The target is a TetR family transcriptional regulator from Microbacteriaceae.

Target sequence: MEHSTPQKSEHRDESSARSRMVRAAARLLIDNGPSAITHRRVAEAAGVPVGSANYFFPTRKGLYAFAVEAAESLRLEAAQGLVAAVPPATRTPAETAHLLIQTWYAPHVGRDVVRARLEPMIDALHEPELRDIMSRSRPKLLQVLRELLEKSGFGGVTDVDLVALVLDGSLLYEHDLDETTVLESAEDSLSRLLRLVAGEPPRARE

Starting nanobody sequence: EVQLVESGGGLVQAGGSLRLSCVASGITFSKIFMAWYRQPPGNERDWVATIISKFIFYADSVKGRFTVSRDNAKNTLYLQMNSLEPEDTATYYCWDPSYIIWGQGTLVTVSS

Predicted starting complex, target first:
């Protein structure tokens, strides 16, 4: 007759449910790309009712922007953790390029990086909310690249944004090259960039 | 569901050896960047060793004594600890920055 249900449980469950959806949406975007971001799949991955996903995010567009923001947070955490676990040392351009690739493309490295990273960047060209999200995260990510360059003996490379642009640009054309993997082509391009900006003079004429 | 479970800790005399394991589930192990950390009693967590793709790095305090390896078929990361010293006493954790998760830890106690 008078058995009551604790109200605190319901409130905590909503906060916990939203938190689980944050992690699930980011992981789905990273692992499966933008097409995986639906209310049903995010709710299923988070272990919450679909009604909760619809309640928190009434539109797919909003859910997608939220997934992108959560994925950028995971990317930053992964990049920071990676660099924290790399000791200072003098490294070659090739060694440094490899570590920069692992850092910049974290938490996913490989061919799936195009779907997970490039597609949201392209969507941001025409979506102000996505553009704002990426504009807020980029300075923090550039700081992580600067730390890795300094740790590797490339602290003299002050134009870290140029390094990041080469890394991002490598995503744009790599899937069109049948015989070159994304990582191999990016490593070669970045190694060449590091040689140039670290003081190897350009050839005068050929 | 992604989980990391450490095991292999225990009590050992100085100069002895232990091998720690970290078993990963729900992760594609061939793409895992992973690290070992340790937390001495009453102290902050310290970095021990890292495996990133083809690179392996060690903290100066463990170089030459500890070896990281992994078995992709078993989804397992190993830390072989030789020539153990009392200062190596700590709870040892594996960590995967690709998924931002920690294991539960395994206690290693090195007696004098």
């Amino acid at each position: 007759m008078e058995h009551s249900t604790p109200q605190k449980s319901e409130h905590r469950d909503e906060s916990s449910a939203r938190s689980r959806m944050v992690r699930a949406a980011a992981r789905l975007l990273i692992d499966n790309g933008p097409s995986a971001i639906t209310h049903r799949r995010v709710a299923e991955a988070a272990g919450v009712p679909v009604g909760s996903a619809n309640y928190f995010f009434p539109t797919r567009k909003g859910l997608y922007a939220f997934a992108v923001e959560a994925a950028e947070s995971l990317r930053l955490e992964a990049a920071q953790g990676l660099v924290a676990a790399v000791p200072p040392a003098t490294r070659t351009p090739a060694e440094t390029a490899h570590l920069l690739i692992q850092t910049w493309y974290a938490p996913h490295v490989g061919r799936d990086v195009v779907r997970a990273r490039l597609e949201p960047m392209i969507d941001a060209l025409h979506e102000p909310e996505l553009r704002d999200i990426m504009s807020r995260s980029r300075p923090k990510l550039l700081q992580v690249l600067r730390e890795l360059l300094e740790k590797s003996g490339f602290g003299g490379v002050t134009d870290v944004d140029l390094v990041a642009l080469v890394l991002d640009g490598s995503l744009l054309y790599e899937h069109d090259l049948d015989e070159t993997t994304v990582l191999e082509s990016a490593e070669d391009s970045l190694s060449r960039l590091l040689r140039l900006v670290a003081g190897e003079p350009p050839r005068a004429r050929e | 569901e992604v989980q990391l479970v450490e095991s292999g800790g225990g009590l050992v005399q100085a100069g002895g050896s232990l091998r720690l394991s970290c078993v990963a589930s729900g992760i594609t192990f061939s793409k895992i960047f992973m690290a070992w950390y340790r937390q001495p009693p009453g102290n902050e967590r310290d970095w021990v060793a890292t495996i990133i793709s083809k690179f392996i790095f060690y903290a100066d305090s463990v170089k030459g004594r500890f070896t990281v390896s992994r078995d992709n078929a078993k989804n397992t990361l190993y830390l072989q600890m030789n020539s153990l010293e009392p200062e190596d006493t700590a709870t040892y954790y594996c960590w995967d920055p690709s998924y931002i998760i920690w294991g539960q830890g395994t206690l290693v106690t090195v007696s004098s």

All structures here are models, and every effect on binding is estimated from them without experimental testing.

What happens when the binder's CDR2 loop takes two mutations, Phe55 to Tyr and Phe57 to Ile?

Result: Predicted affinity falls sharply, so the starting design remains the reference, the best so far on which each round builds. In it, Phe55 lies against target Glu95 and His98, and Phe57 against target Val86, Pro87 and Leu99. The variant cannot be placed reliably, and neither mutation can be blamed alone.

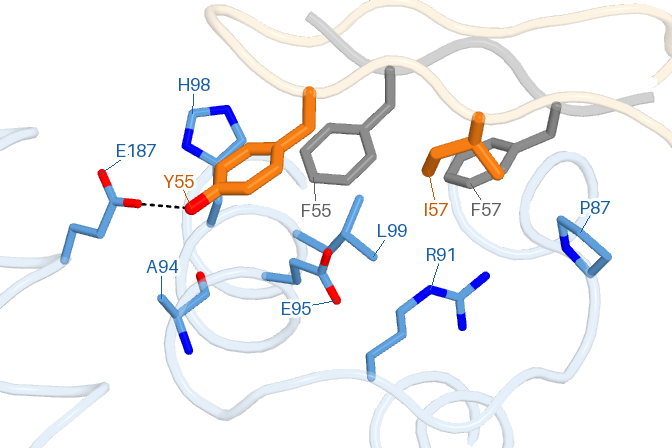
Phe55 to Tyr and Phe57 to Ile near target Pro87, Glu95 and His98, with old side chains gray, new ones orange and target residues blue. Dashes in these pictures mark polar contacts in a single prediction; the text goes by what most predictions agree on, which may be fewer bonds.

How about Phe57 to Trp, joined in CDR3 by Pro97 to Gln and Ser98 to Asn?

Result: This design ranks far worse. The binder shifts, and Trp57 keeps target Pro87 and Leu99 but loses Val86. Gln97 only grazes the surface, while Asn98 meets target Val109 in place of a backbone hydrogen bond to Arg27. Binder Ser53 and Lys54 lose contacts with target His98, and gains elsewhere apparently do not compensate.

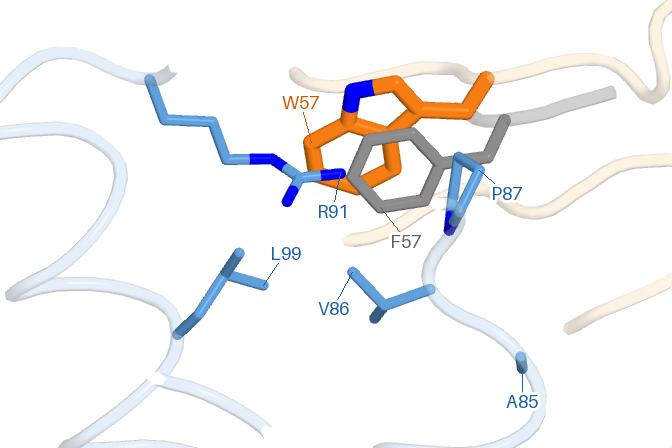
Phe57 to Trp beside target Val86, Pro87 and Leu99.

What if Phe57 to Trp and Pro97 to Gln come with Phe33 to Leu in CDR1?

Result: The variant is a better predicted binder and becomes the reference. The binder shifts again, with Leu33 still on target Leu82 and Trp57 on target Pro87 and Leu99. Where proline only brushed target Ala78, Gln97 hydrogen-bonds to its backbone and rests against both it and Leu82. Glutamine's amide offers a donor that proline lacks, which may help, though the three mutations share the credit.

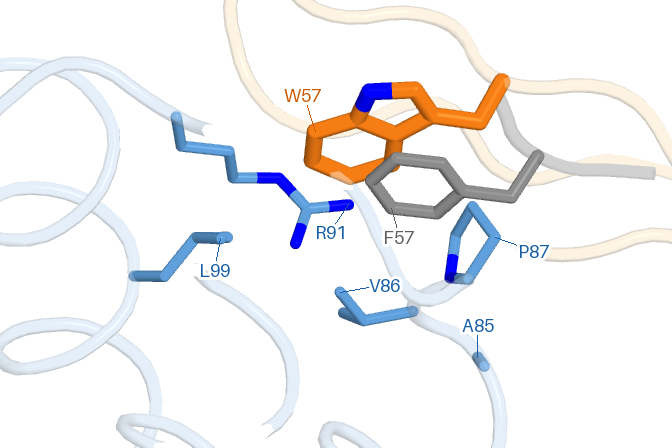
Phe57 to Trp among target Ala85, Val86, Pro87 and Leu99.

What comes of Ile52 to Leu in CDR2 and Ile100 to Val in CDR3?

Result: Predicted affinity rises, and both mutations are carried forward. Leu52 keeps target Gln102 but gives up Leu99, while the smaller Val100 meets the same target residues as before, Leu74, Glu77 and Ala78. These contacts do not explain the gain.

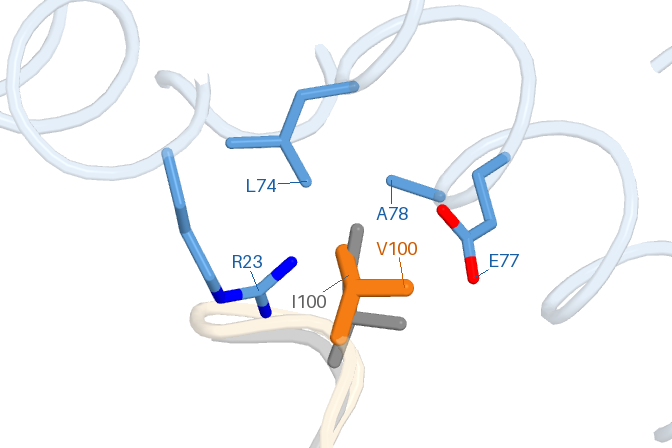
Ile100 to Val next to target Leu74, Glu77 and Ala78.

How does the binder fare with Thr50 to Ile in CDR2 and Tyr99 to Asp in CDR3?

Result: It ranks far worse, with no dependable placement. In the reference, Thr50 hydrogen-bonds to the backbone of target Ala85, and Tyr99 leans on target Arg27. Isoleucine has no hydroxyl for that bond, and aspartate, although opposite in charge to arginine, has no broad ring. Either loss could matter.

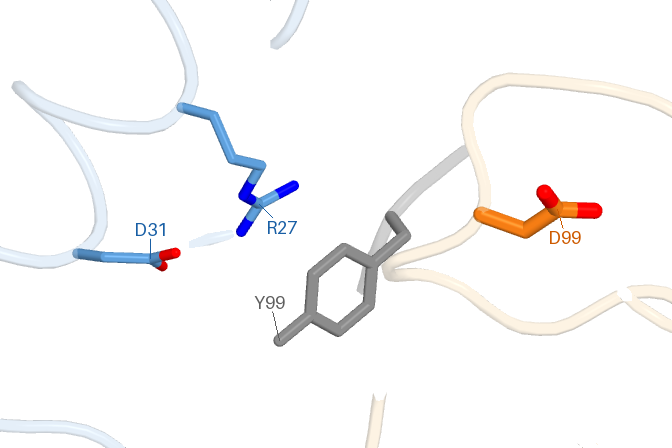
Tyr99 to Asp near target Arg27 and Asp31, overlaid on the reference pose.

Where do Lys31 to Asn and Ile32 to Met in CDR1, plus Phe55 to Arg, leave the design?

Result: Its rank is about the same, and the reference stays. Position 31 has no lasting contact either way. Met32 reaches beyond target Val109 to Ala106 and Pro107, whereas Arg55 loses the ring's packing and only skims target Glu95. A gain and a loss may be cancelling.

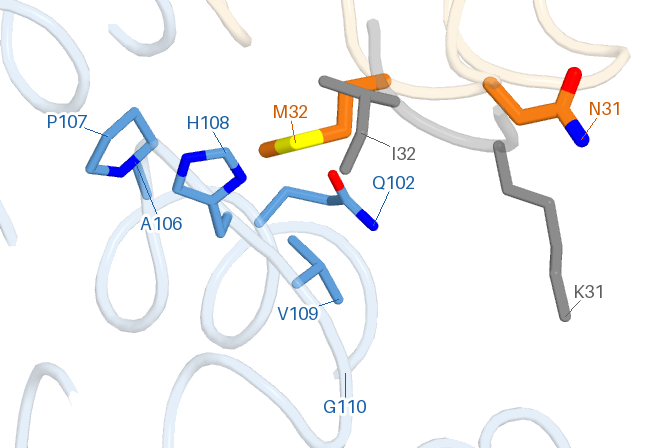
Ile32 to Met and Lys31 to Asn with target Ala106, Pro107 and Val109.

What should we expect from Phe55 to Lys with Ser98 to Asn?

Result: Predicted affinity holds about level, and neither is kept. Lys55 trades aromatic packing for a salt bridge with target Glu95. Asn98 replaces serine's glancing contacts with hydrogen bonds to target Arg27 and Val109, and it touches Arg111. New polar bonds may only repay the cost of shedding water.

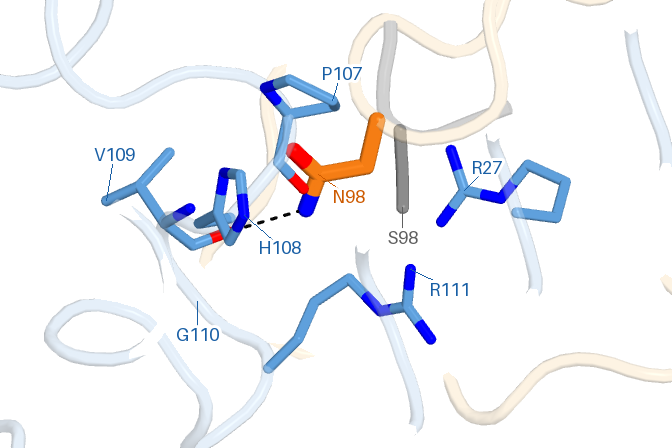
Ser98 to Asn among target Arg27, Val109 and Arg111.

What follows from Thr50 to Asp, Ser98 to Thr and Tyr99 to Phe?

Result: This is a much poorer predicted binder, and its position on the target is uncertain. Aspartate would bring a charge to where Thr50 bonds with the backbone of target Ala85, a plausible penalty. But the added branch at binder position 98 and the missing hydroxyl at 99 could also contribute.

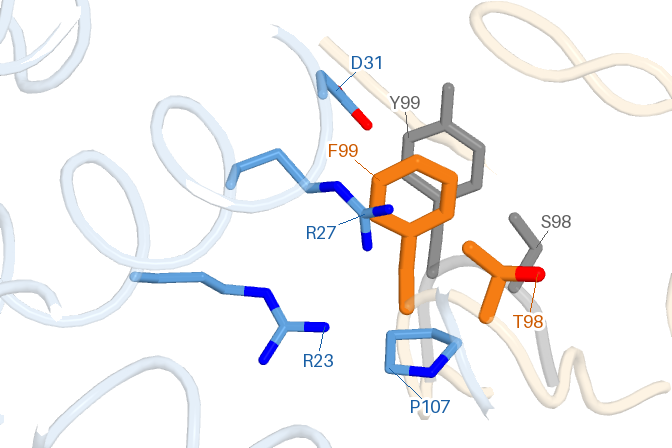
Ser98 to Thr and Tyr99 to Phe near target Arg27 and Pro107, overlaid on the reference pose.

How does a round of Ile32 to Val and Phe55 to Trp turn out?

Result: The design ranks roughly alongside the reference, which stands. Val32 preserves the contact with target Val109, and Trp55 adds target Leu99 to Glu95 and His98. Position 55 seems to tolerate both large rings and long, positively charged side chains.

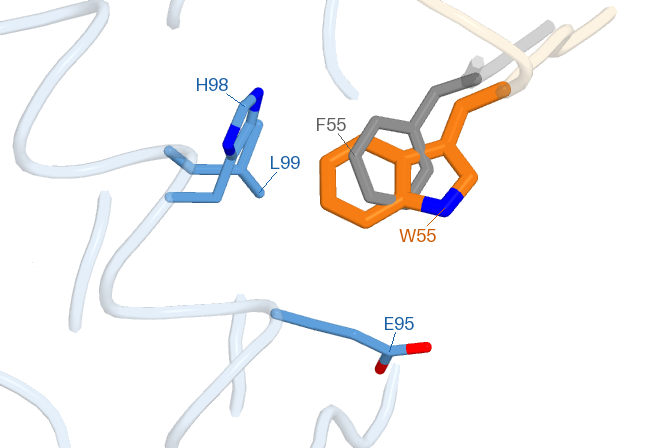
Phe55 to Trp beside target Glu95, His98 and Leu99.

What do Gln97 to Phe and Ser98 to Ala do in CDR3?

Result: Predicted affinity falls steeply, and no trustworthy arrangement emerges. Ser98 has little contact to lose, but Gln97 hydrogen-bonds to the backbone of target Ala78, which a phenyl ring cannot do. That makes position 97 the likelier cause.

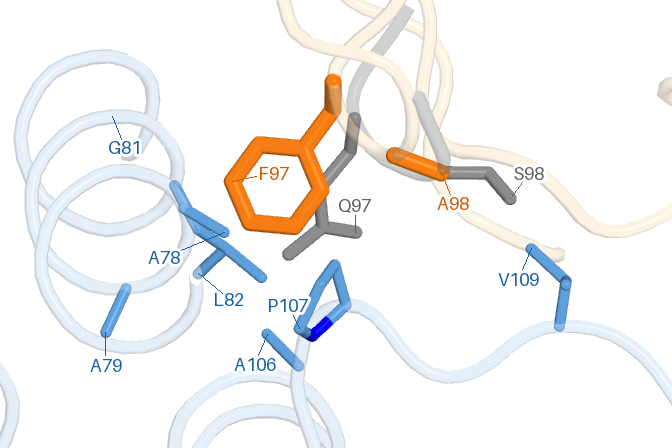
Gln97 to Phe and Ser98 to Ala with target Ala78, Leu82 and Pro107.

And if Gln97 to Phe is paired with Ile32 to Gly?

Result: The pair ranks far worse. Phe97 lies against target Ala78, Leu82, Ala106 and Pro107 without the hydrogen bond, and Gly32 lets go of target Val109. Two large drops now share Phe97, suggesting that nonpolar bulk is a poor substitute for the amide.

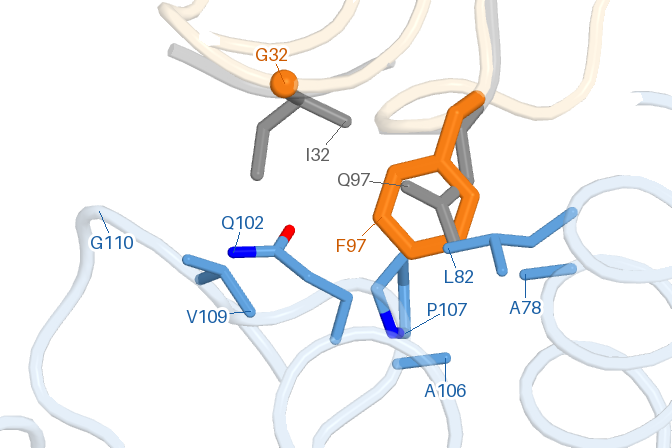
Gln97 to Phe and Ile32 to Gly near target Ala78, Leu82 and Val109.

What is the effect of Ser53 to Asp in CDR2 together with Ser98 to Gly?

Result: Predicted affinity is essentially unchanged, and so is the reference. Asp53, like serine, scarcely reaches target His98. Gly98 hydrogen-bonds to target Arg27 through its own backbone, which needs no side chain. Neither serine appears essential.

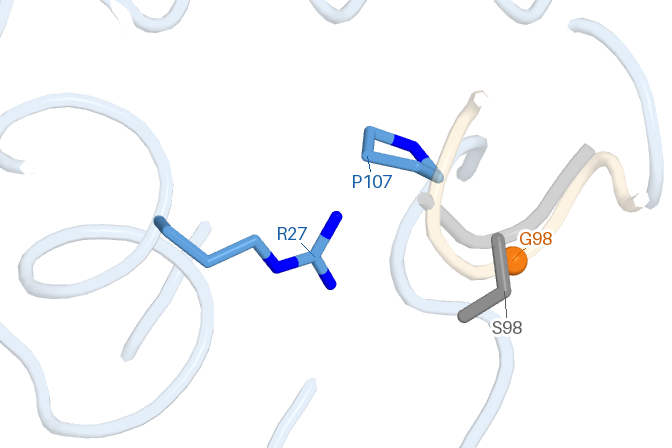
Ser98 to Gly beside target Arg27 and Pro107.

What happens with Leu33 to Phe and Val100 to Ile, which restore two starting residues?

Result: The design is a far poorer predicted binder. Position 33 still meets target Leu82 and Ala85, and position 100 still meets target Leu74, Glu77 and Ala78, so the contacts offer no explanation. Both side chains grow, and perhaps one or both fit less comfortably against this helical surface.

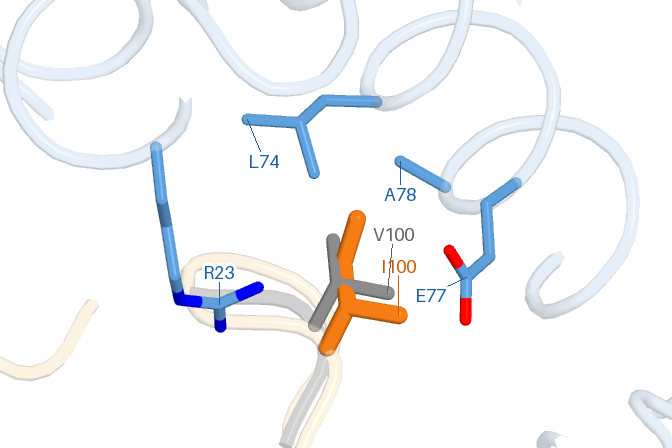
Val100 to Ile facing target Leu74, Glu77 and Ala78.

How do the CDR3 mutations Trp95 to Thr and Tyr99 to Glu compare with the reference?

Result: They rank far worse, leaving the binding geometry unresolved. In the reference, Trp95 covers target Gly81, where the lack of a side chain lets a flat ring approach the helix, and Tyr99 rests on target Arg27. Removing either ring could be costly.

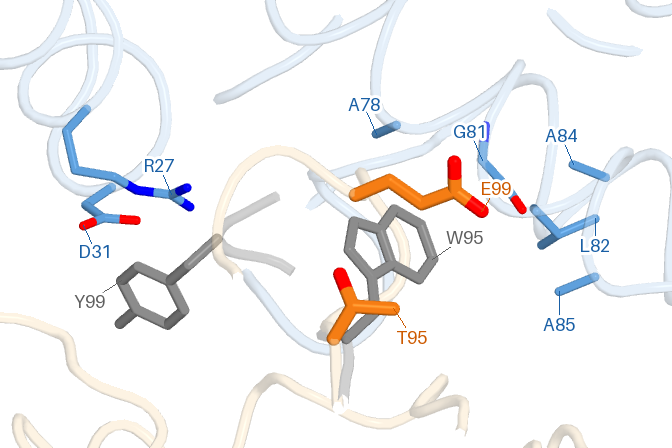
Trp95 to Thr and Tyr99 to Glu near target Gly81 and Arg27, overlaid on the reference pose.

What about Ile32 to Gly combined with Ser53 to Gly?

Result: This design ranks better and becomes the reference. Gly32 exchanges packing against target Val109 for faint contact with Gln102 and Gly110, while Gly53 loses a slight touch on target His98. Elsewhere, binder Lys31 now meets target Asp112, and binder Ser98 meets target Gly110. The glycines may let the loops settle differently. Gly32 is evidently acceptable here, which points further toward Phe97 as the earlier problem.

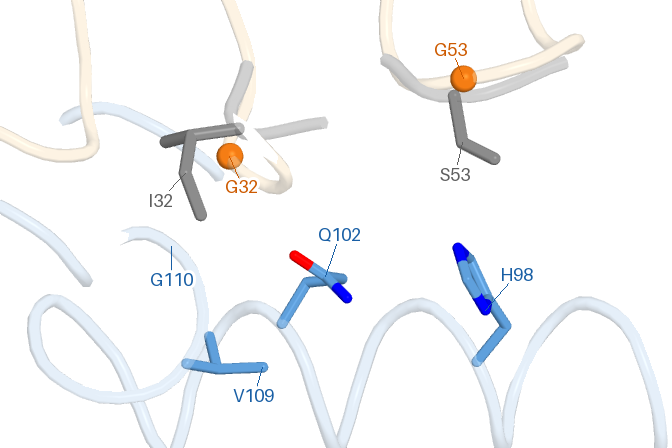
Ile32 to Gly and Ser53 to Gly with target His98, Gln102, Val109 and Gly110.

Where does the binder stand after Trp57 to Lys and Tyr99 to Asp?

Result: Its predicted affinity falls a long way, and it finds no convincing placement. The reference sets Trp57 against target Val86 and Pro87, a nonpolar patch that probably suits a ring better than a charge. Tyr99 lies along target Arg111, so the damage may come from either site.

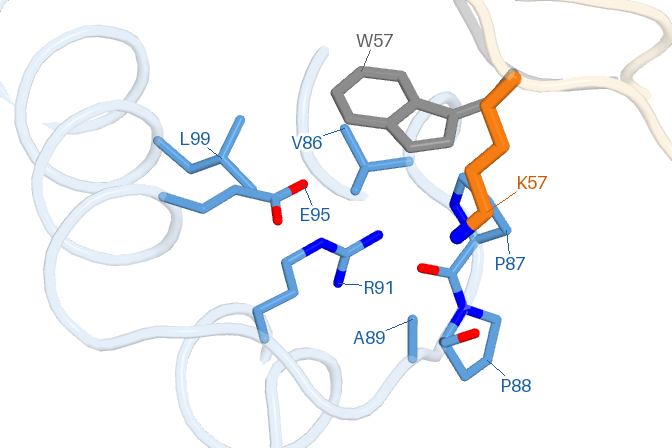
Trp57 to Lys near target Val86 and Pro87, overlaid on the reference pose.

What does a round of Gly32 to Val, Ser98 to Pro and Tyr99 to Phe produce?

Result: It gives a much poorer predicted binder. Val32 finds no stable partner. Pro98, which has no backbone NH, touches target Pro107 and loses serine's backbone hydrogen bond to target Arg111. Phe99 leaves that arginine to contact target Arg23, Arg27 and Leu74, and binder Lys31 swaps its salt bridge from target Asp112 to Glu179. The rearrangement is too broad to assign to one mutation.

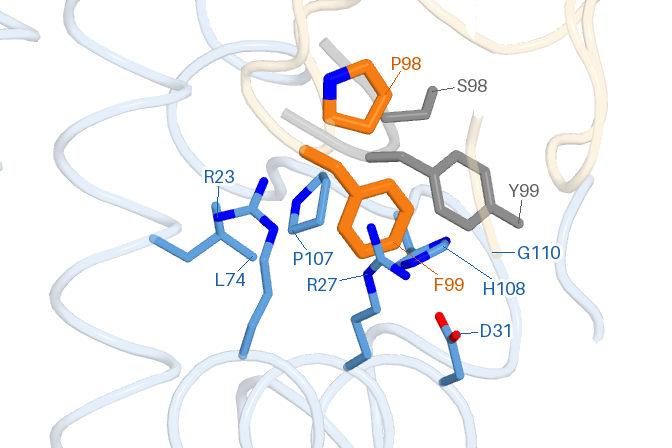
Ser98 to Pro and Tyr99 to Phe among target Arg23, Arg27, Leu74 and Pro107.

How do Lys31 to Asn, Phe55 to Tyr and Gln97 to Asn fare together?

Result: The ranking hardly moves, and the reference is retained. Asn31 loses the salt bridge with target Asp112, while Tyr55 keeps target Glu95 and His98. Asn97 still hydrogen-bonds to the target backbone, at Ala78 and Leu82 instead of Ala78 and Gln102, so a shorter amide seems to serve. Tolerance of Tyr55 here also casts suspicion on Ile57 in the first round.

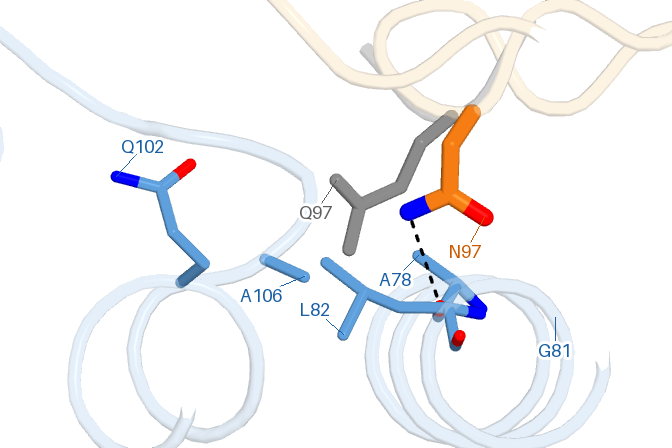
Gln97 to Asn beside target Ala78, Leu82 and Gln102.

The best design overall carries Ile32 to Gly, Phe33 to Leu, Ile52 to Leu, Ser53 to Gly, Phe57 to Trp, Pro97 to Gln and Ile100 to Val. It ranks far better than the start, and its interface is predicted with confidence.

Final nanobody sequence: EVQLVESGGGLVQAGGSLRLSCVASGITFSKGLMAWYRQPPGNERDWVATILGKFIWYADSVKGRFTVSRDNAKNTLYLQMNSLEPEDTATYYCWDQSYVIWGQGTLVTVSS

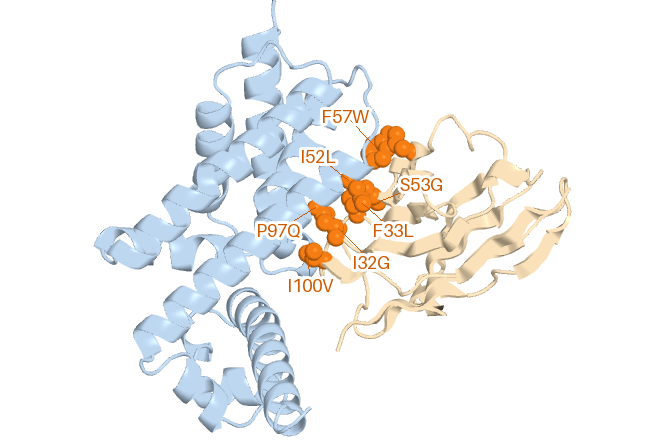
The whole final complex, with the target pale blue, the binder pale orange and side chains that differ from the start as orange spheres.

So what does this target want from a binder? Every round combines mutations, so each preference is an inference. Along the target's helical stretch from Leu74 to Ala85, the predictions favor modest aliphatic side chains at binder positions 33 and 100, the flat ring of Trp95, and polar groups that bond to the target backbone, namely Thr50 and an amide at 97. They also favor an aromatic ring at 57 against target Val86 and Pro87, with framework Trp47 nearby, and Tyr99 beside target Arg27 and Arg111.

Glycines at binder positions 32 and 53 do well as a pair, as does Leu52 with Val100, while 31, 55 and 98 allow some variety. The predictions argue against combinations that put Phe at 97, restore Phe33 and Ile100 together, replace Thr50 or Tyr99, or remove the ring at 57 or 95.